Our target is an XRE family transcriptional regulator from Vibrionaceae. The site we are looking at is a patch of helices and loops, where aromatic side chains lie among polar and charged ones.

Here is the target's sequence: MNQSILDAVMNAEGIVEPSKMAAFFHTNLKEIASLSGLPYSTLSRTERYSTIKAQQQLRNCTEVINRILPWTGNEFHAYAWYRSEGLPEFGGLTAEQLVKHDRMDALRAYLNHTSEGGYA

And here is our starting design, a 64-residue minibinder: MTKKQIEELRNIIDQIKEKALKGNVEEMEEFAEEFIEKYKNSKDPTKAKLAEVLESVVEMILNQ

Predicted starting complex, target first:
């Protein structure tokens, strides 16, 4: 099983670390806050970002990026798609908006349908 | 999202990366600024969002 982004952003205990996410994208925690919909004050404190709810949000972002990375080809294209590409199936909402507004199940179903070669 | 839209975004980002890799930072900034200004002034809110995201991507690539 290839989980290269998960290996890059999780610690040994399986906790997604926002600082490792920032390193993956060559950016900072302010951008990770924007990406995830979590407050900067949550991302900057281990006890706050380690909560079940914060981890679920970070894992949702990571899952989407992991799924699109093979066809986007690089982290910059994946980041741009995640944040800016409107999905017609969702009335123009982006993947970011779906994750932020608790519609991950619908986004996951969309990605399953279109994953890797689903555009064919 | 259409196949054309995906390919257009990829092409823009790939060109930004290539110019930065070759050390052509001024050329990369001019290329990116052309699209950022075009999209920022668009009445289409998805284009305005793309302008903001492209500004971030430029900084991420330069920070690479």
């Amino acid at each position: 099983m290839n989980q290269s982004i998960l290996d890059a952003v999780m610690n040994a205990e399986g906790i997604v670390e926002p600082s490792k996410m920032a390193a993956f994208f060559h950016t900072n925690l302010k951008e990770i806050a924007s990406l995830s919909g979590l407050p900067y004050s949550t991302l900057s404190r281990t006890e706050r970002y380690s909560t079940i709810k914060a981890q679920q949000q970070l894992r949702n972002c990571t899952e989407v990026i992991n799924r699109i990375l093979p066809w986007t080809g690089n982290e910059f294209h994946a980041y741009a798609w995640y944040r800016s590409e409107g999905l017609p199936e969702f009335g123009g909402l982006t993947a970011e908006q779906l994750v932020k507004h608790d519609r991950m199940d619908a986004l996951r179903a969309y990605l399953n349908h279109t994953s890797e070669g689903g555009y064919a | 999202m259409t196949k054309k839209q995906i390919e257009e975004l990829r092409n823009i980002i790939d060109q930004i990366k290539e110019k930065a890799l070759k050390g052509n930072v001024e050329e990369m900034e001019e290329f990116a600024e052309e699209f950022i200004e075009k999209y920022k002034n668009s009445k289409d809110p998805t284009k305005a969002k793309l302008a903001e995201v492209l500004e971030s991507v430029v900084e991420m690539i330069l920070n690479q």

The binder faces the target with its first and third helices. Binder residues I13, V53, M60 and I61 cover a hydrophobic patch around the target's F76, Y79 and A80. Toward the edges, binder K49 forms a salt bridge with target E96, and binder S56 hydrogen-bonds to target E31.

Every structure here, and every judgment that binding rises, falls or stays level, is computed rather than measured. Each trial makes replacements in the best binder so far, which we'll call the current lead.

We begin with V25->I, in the binder's second helix, where the valine has no lasting contact with the target. The binder with V25->I should bind about as avidly as the current lead. Isoleucine doesn't engage the target either, so its extra methylene probably has little to act on. We keep the starting design.

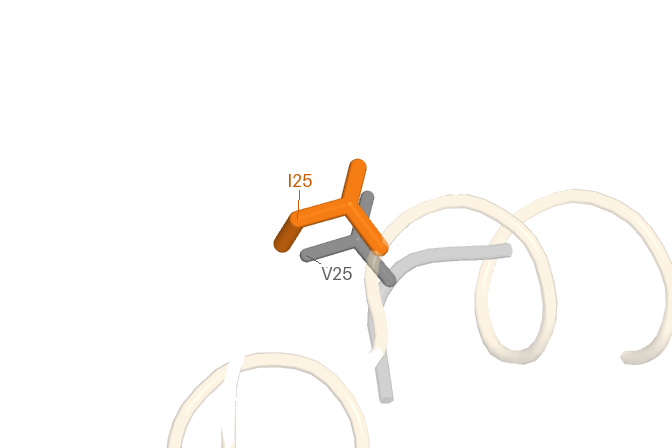
V25->I, with no target residue near enough to draw; in these close-ups the old side chain is gray, the new one orange and target residues blue. Only one of the repeated predictions is pictured each time, with dashes for its possible hydrogen bonds; some don't hold up in repeat predictions, and the text doesn't count them.

Trial 2 is K49->Y, in the third helix. Besides pairing with target E96, this lysine rests against target S84 and lies near the like charge of target R83. With K49->Y, predicted binding weakens sharply. The variant can't be placed reliably on the target, so we have no new contacts to read. Plausibly, a bulky neutral ring is a poor substitute for the salt bridge.

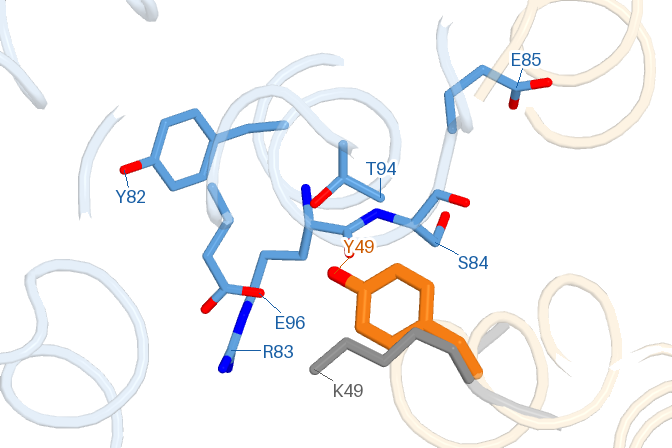
K49->Y, overlaid on the earlier design's pose, near target R83, S84 and E96.

Trial 3 takes us to the first helix for K17->I. The lysine lies against the target's F76. The K17->I variant's predicted affinity increases, and it becomes the current lead. Isoleucine keeps the contact, and a hydrophobic side chain probably suits that ring better than a charged one. Elsewhere, binder D14 gains a hydrogen bond to target H77, while binder M1 leaves target W81 and binder L9 eases away from target H77 and A80.

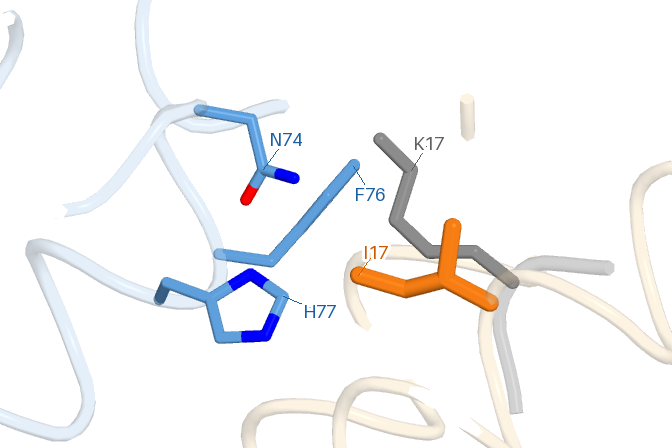
K17->I beside target N74, F76 and H77.

Trial 4 is L9->K, in the same helix, where the leucine now only grazes target A80 and S84. This binder should bind less avidly than the current lead, so leucine stays. The lysine brushes target S84 and E85 without forming a salt bridge, and binder I17 picks up target H77. The likely cost is trading a hydrophobic group for a charge that finds no firm partner.

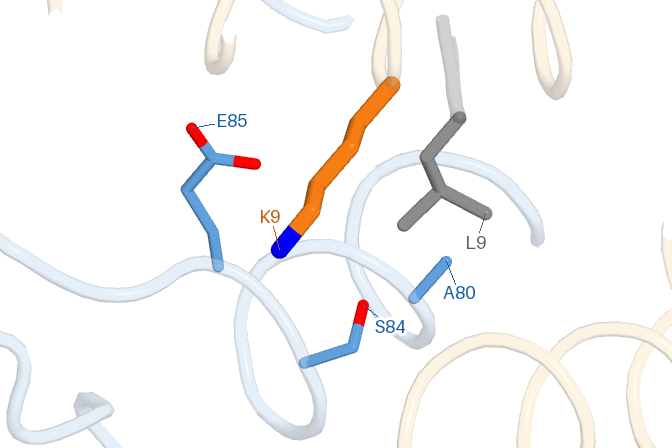
L9->K with target A80, S84 and E85.

In trial 5 we have N63->L, at the end of the third helix, where the asparagine lightly touches target H26. With N63->L, modelled binding becomes much weaker. Leucine only skims target H26 and T27, and binder V53 loses its contact with target R83. This polar edge may prefer a polar partner, though such light contacts don't fully explain so large a drop.

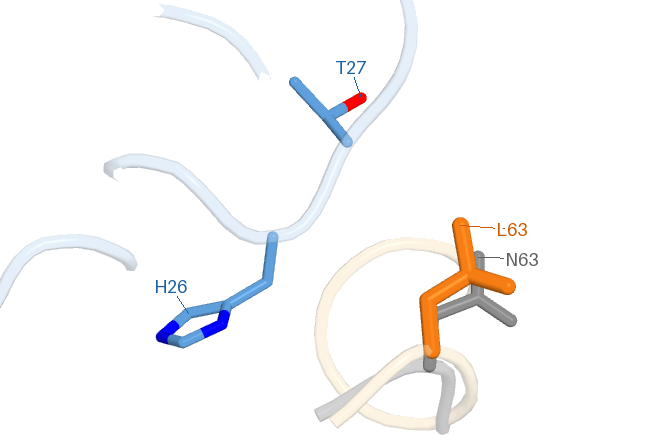
N63->L next to target H26 and T27.

Trial 6, I61->W, changes a third-helix residue that sits against target F76. The variant's computed affinity decreases steeply, and no dependable arrangement of the complex emerges. Aromatic rings can stack favorably, but tryptophan may simply be too large for the space that isoleucine fills.

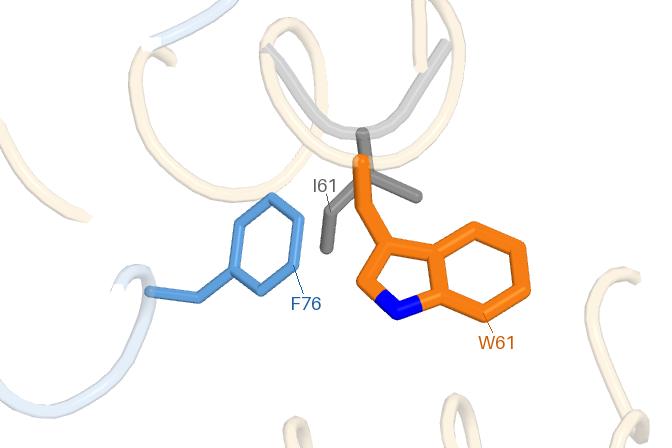
I61->W beside target F76.

Trial 7 combines two replacements, D14->N/E52->W. The aspartate, in the first helix, hydrogen-bonds to target H77, and the glutamate, in the third, just reaches target R83. The binder with both should bind far less avidly than the current lead. Its position on the target is uncertain. Removing acidic groups near a histidine and an arginine could be costly, as could the added bulk, but we can't separate those effects.

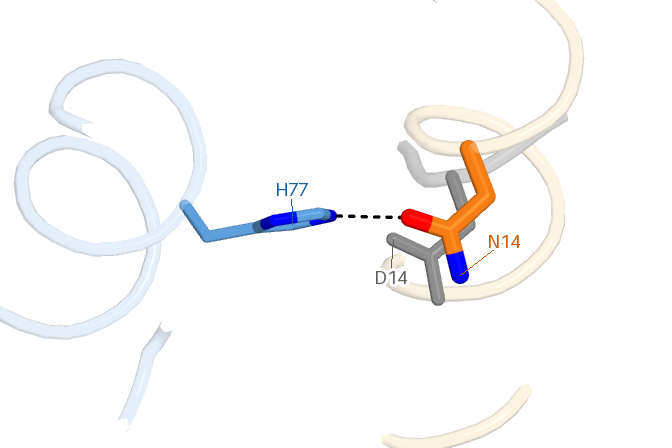
D14->N with target H77.

Trial 8 is S56->L/Q64->N. The third-helix serine hydrogen-bonds to target E31 and touches target Y79, while the terminal glutamine lies against target H26 and F76. With this pair, binding is expected to weaken greatly, and we get no trustworthy picture of the contacts. Leucine can't supply serine's side-chain hydrogen bond, and asparagine has less reach than glutamine. Either might matter, and neither is kept.

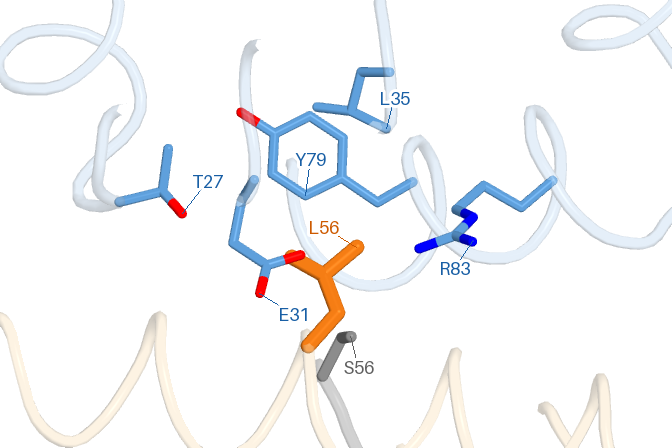
S56->L among target T27, E31, L35, Y79 and R83.

Trial 9, L50->A, shortens a third-helix leucine that makes only glancing contact with target S84. The variant's predicted affinity decreases. Alanine has no consistent contact with the target, and binder V53 comes away from target R83. So the leucine may help support its neighbors at the interface.

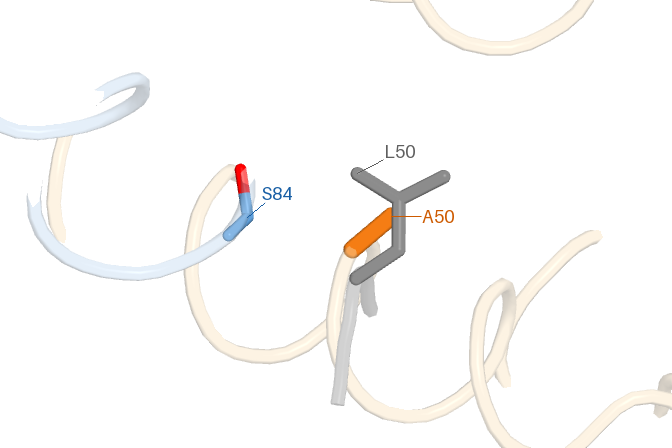
L50->A near target S84.

Trial 10 is K49->M, replacing the lysine that pairs with target E96 close to target R83. The binder with K49->M should bind less avidly than the current lead. Methionine finds no stable partner. Elsewhere, binder I13 and I17 gain contacts with target A80 and H77 respectively, and binder N63 hydrogen-bonds to the backbone of target H26. Apparently the salt bridge is worth more than those gains and any relief from charge repulsion, so the lysine stays.

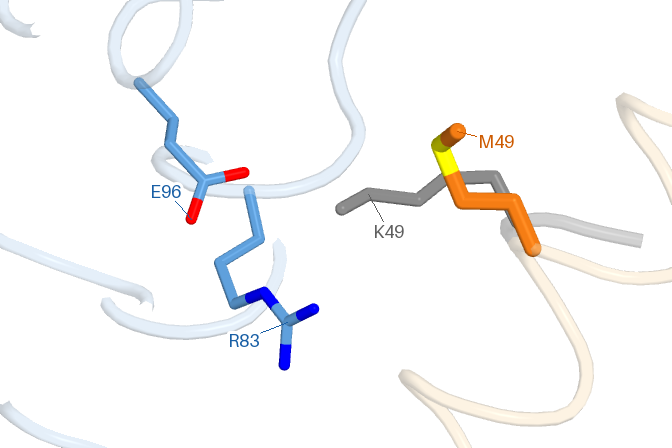
K49->M with target R83 and E96.

Trial 11 is V53->I/Q64->S. The valine, in the third helix, nestles among target Y79, A80, R83 and S84, and the terminal glutamine touches target H26 and F76. With V53->I/Q64->S, predicted binding improves, and both replacements join the current lead. Isoleucine keeps the valine's partners, while serine retains target H26. Binder S56 also gains a hydrogen bond to target Y79, and binder N63 settles against target H26. Isoleucine may fill its hollow more snugly, but we can't credit either replacement alone.

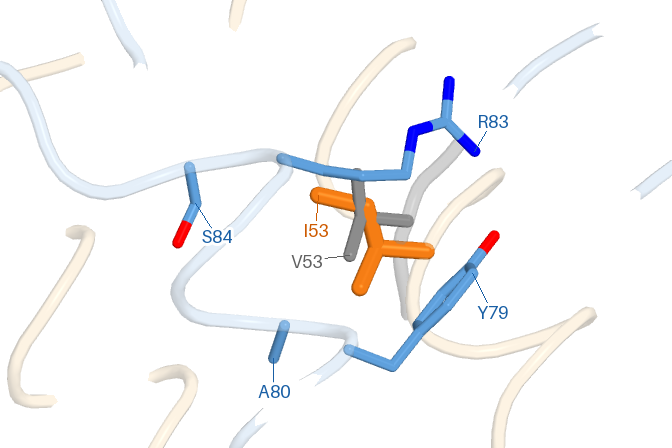
V53->I among target Y79, A80, R83 and S84.

Trial 12 is R10->E/I53->K. In the current lead, the first-helix arginine forms a salt bridge with target E85, and the isoleucine occupies the hollow we just saw. The variant's modelled affinity falls a long way, and how it would sit on the target is unclear. Glutamate could repel target E85, and lysine would bring a charge into a closely packed spot. Either could account for the loss.

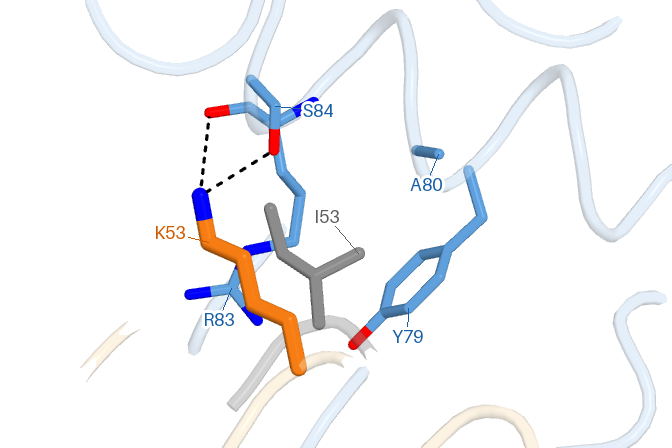
I53->K with target Y79, A80, R83 and S84.

Trial 13, K49->Q/E52->W, changes neighbors on the third helix. The lysine pairs with target E96 and leans on target R83, with which the glutamate now forms a salt bridge. This binder should bind much less avidly than the current lead. Glutamine hydrogen-bonds to the backbone of target R83, tryptophan finds no lasting contact, and binder I53 loses target Y79. The new hydrogen bond probably can't make up for the lost charge pairing.

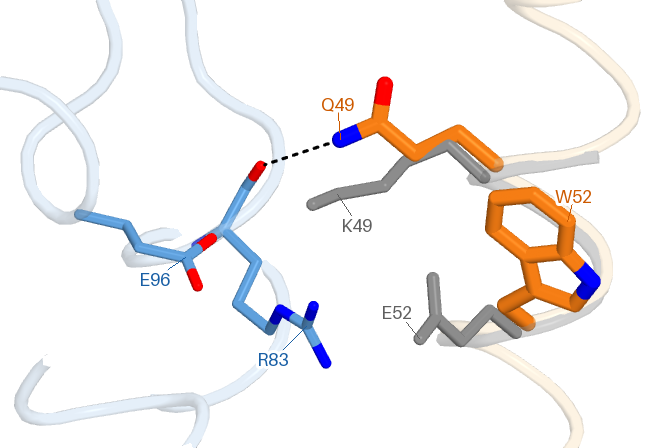
K49->Q/E52->W beside target R83 and E96.

Trial 14 is R10->F, a single replacement of the arginine that pairs with target E85. With R10->F, computed binding weakens severely. The phenylalanine does make contact, lying against target A80 and W81, but the salt bridge is gone. That suggests a positive charge is more useful here than extra hydrophobic surface, which also fits the trial containing R10->E.

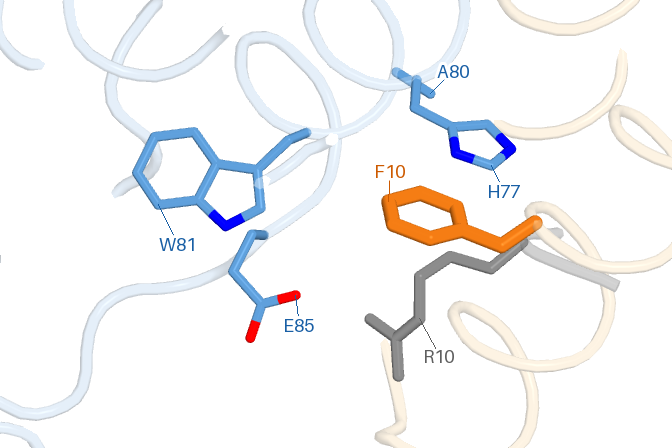
R10->F near target H77, A80, W81 and E85.

Trial 15 is I16->L/V58->A, in the first and third helices, where neither residue has a persistent contact with the target. The variant's predicted affinity increases, and it becomes the current lead. The new side chains don't engage the target either, but binder M60 now reaches target T27 and E31. Perhaps the binder's helices settle together a little differently. The effect looks indirect, and we can't assign it to one replacement.

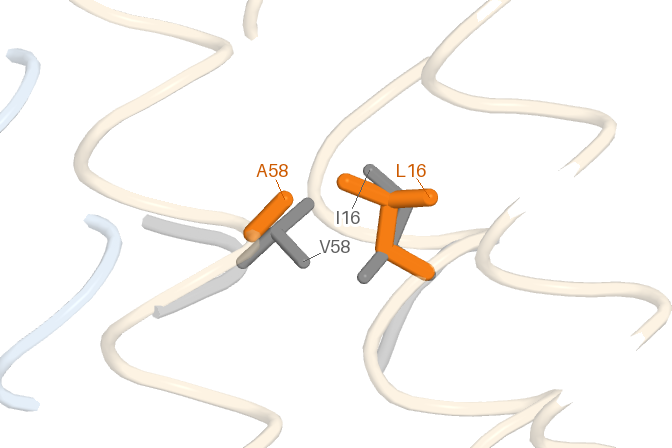
I16->L/V58->A, with no target residue close enough to show.

Trial 16 is D14->H/I61->M. The aspartate hydrogen-bonds to target H77, and the isoleucine rests on target F76. The binder with this pair should bind far less avidly than the current lead. Histidine only grazes target H77, while methionine stays against target F76. Binder I53 loses its contact with target Y79, binder S56 loses its hydrogen bond to that tyrosine, and binder M60 leaves target T27. Either the missing aspartate or the more flexible methionine might unsettle the third helix's fit.

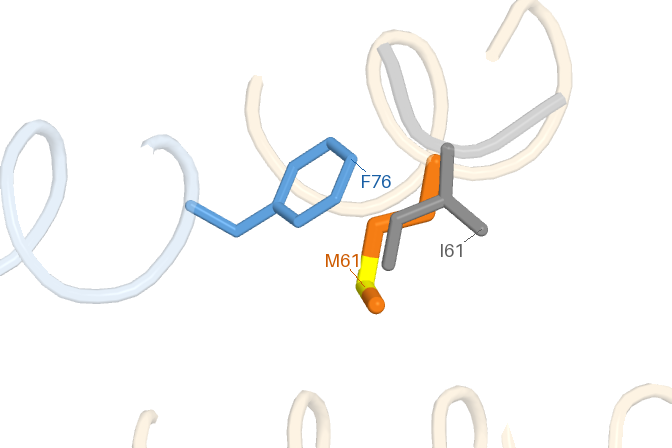
I61->M beside target F76.

So the best design overall is the one from trial 15. It carries I16->L/K17->I/V53->I/V58->A/Q64->S, and it is predicted to bind far better than our starting design, with a confidently modelled interface.

Here is its sequence: MTKKQIEELRNIIDQLIEKALKGNVEEMEEFAEEFIEKYKNSKDPTKAKLAEILESVAEMILNS

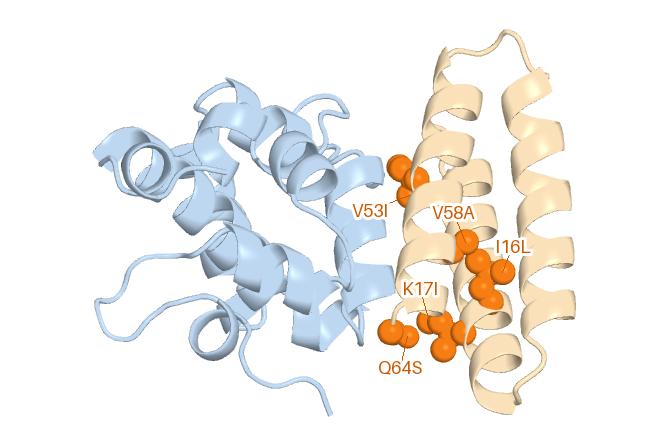
The whole final complex, with the target pale blue, the binder pale orange and side chains that differ from the start as orange spheres.

What, then, does this target want from a binder? At the center, the predictions favor medium-sized hydrophobic side chains. Binder I17 and I61 meet target F76, binder I53 fits among target Y79, A80, R83 and S84, and binder M60 spans target F25, F76 and Y79. Beside them, the favored designs keep small hydrogen-bonding residues: binder D14 for target H77, and binder S56 for target E31 and Y79, although neither was changed in isolation.

Around the edge, the predictions favor complementary charges. That means positive side chains at binder positions 10 and 49, toward target E85 and E96, even though the R10 salt bridge isn't evident in the final model. It probably also means a negative one at binder position 52, for target R83, and a polar end to the chain near target H26.

They argue against trading those charges for neutral or aromatic groups, putting tryptophan at binder position 61, or introducing lysine at position 9 and probably 53. And they give us reason to watch residues with little direct contact: the binder fares better keeping L9 and L50, and taking L16 and A58 together.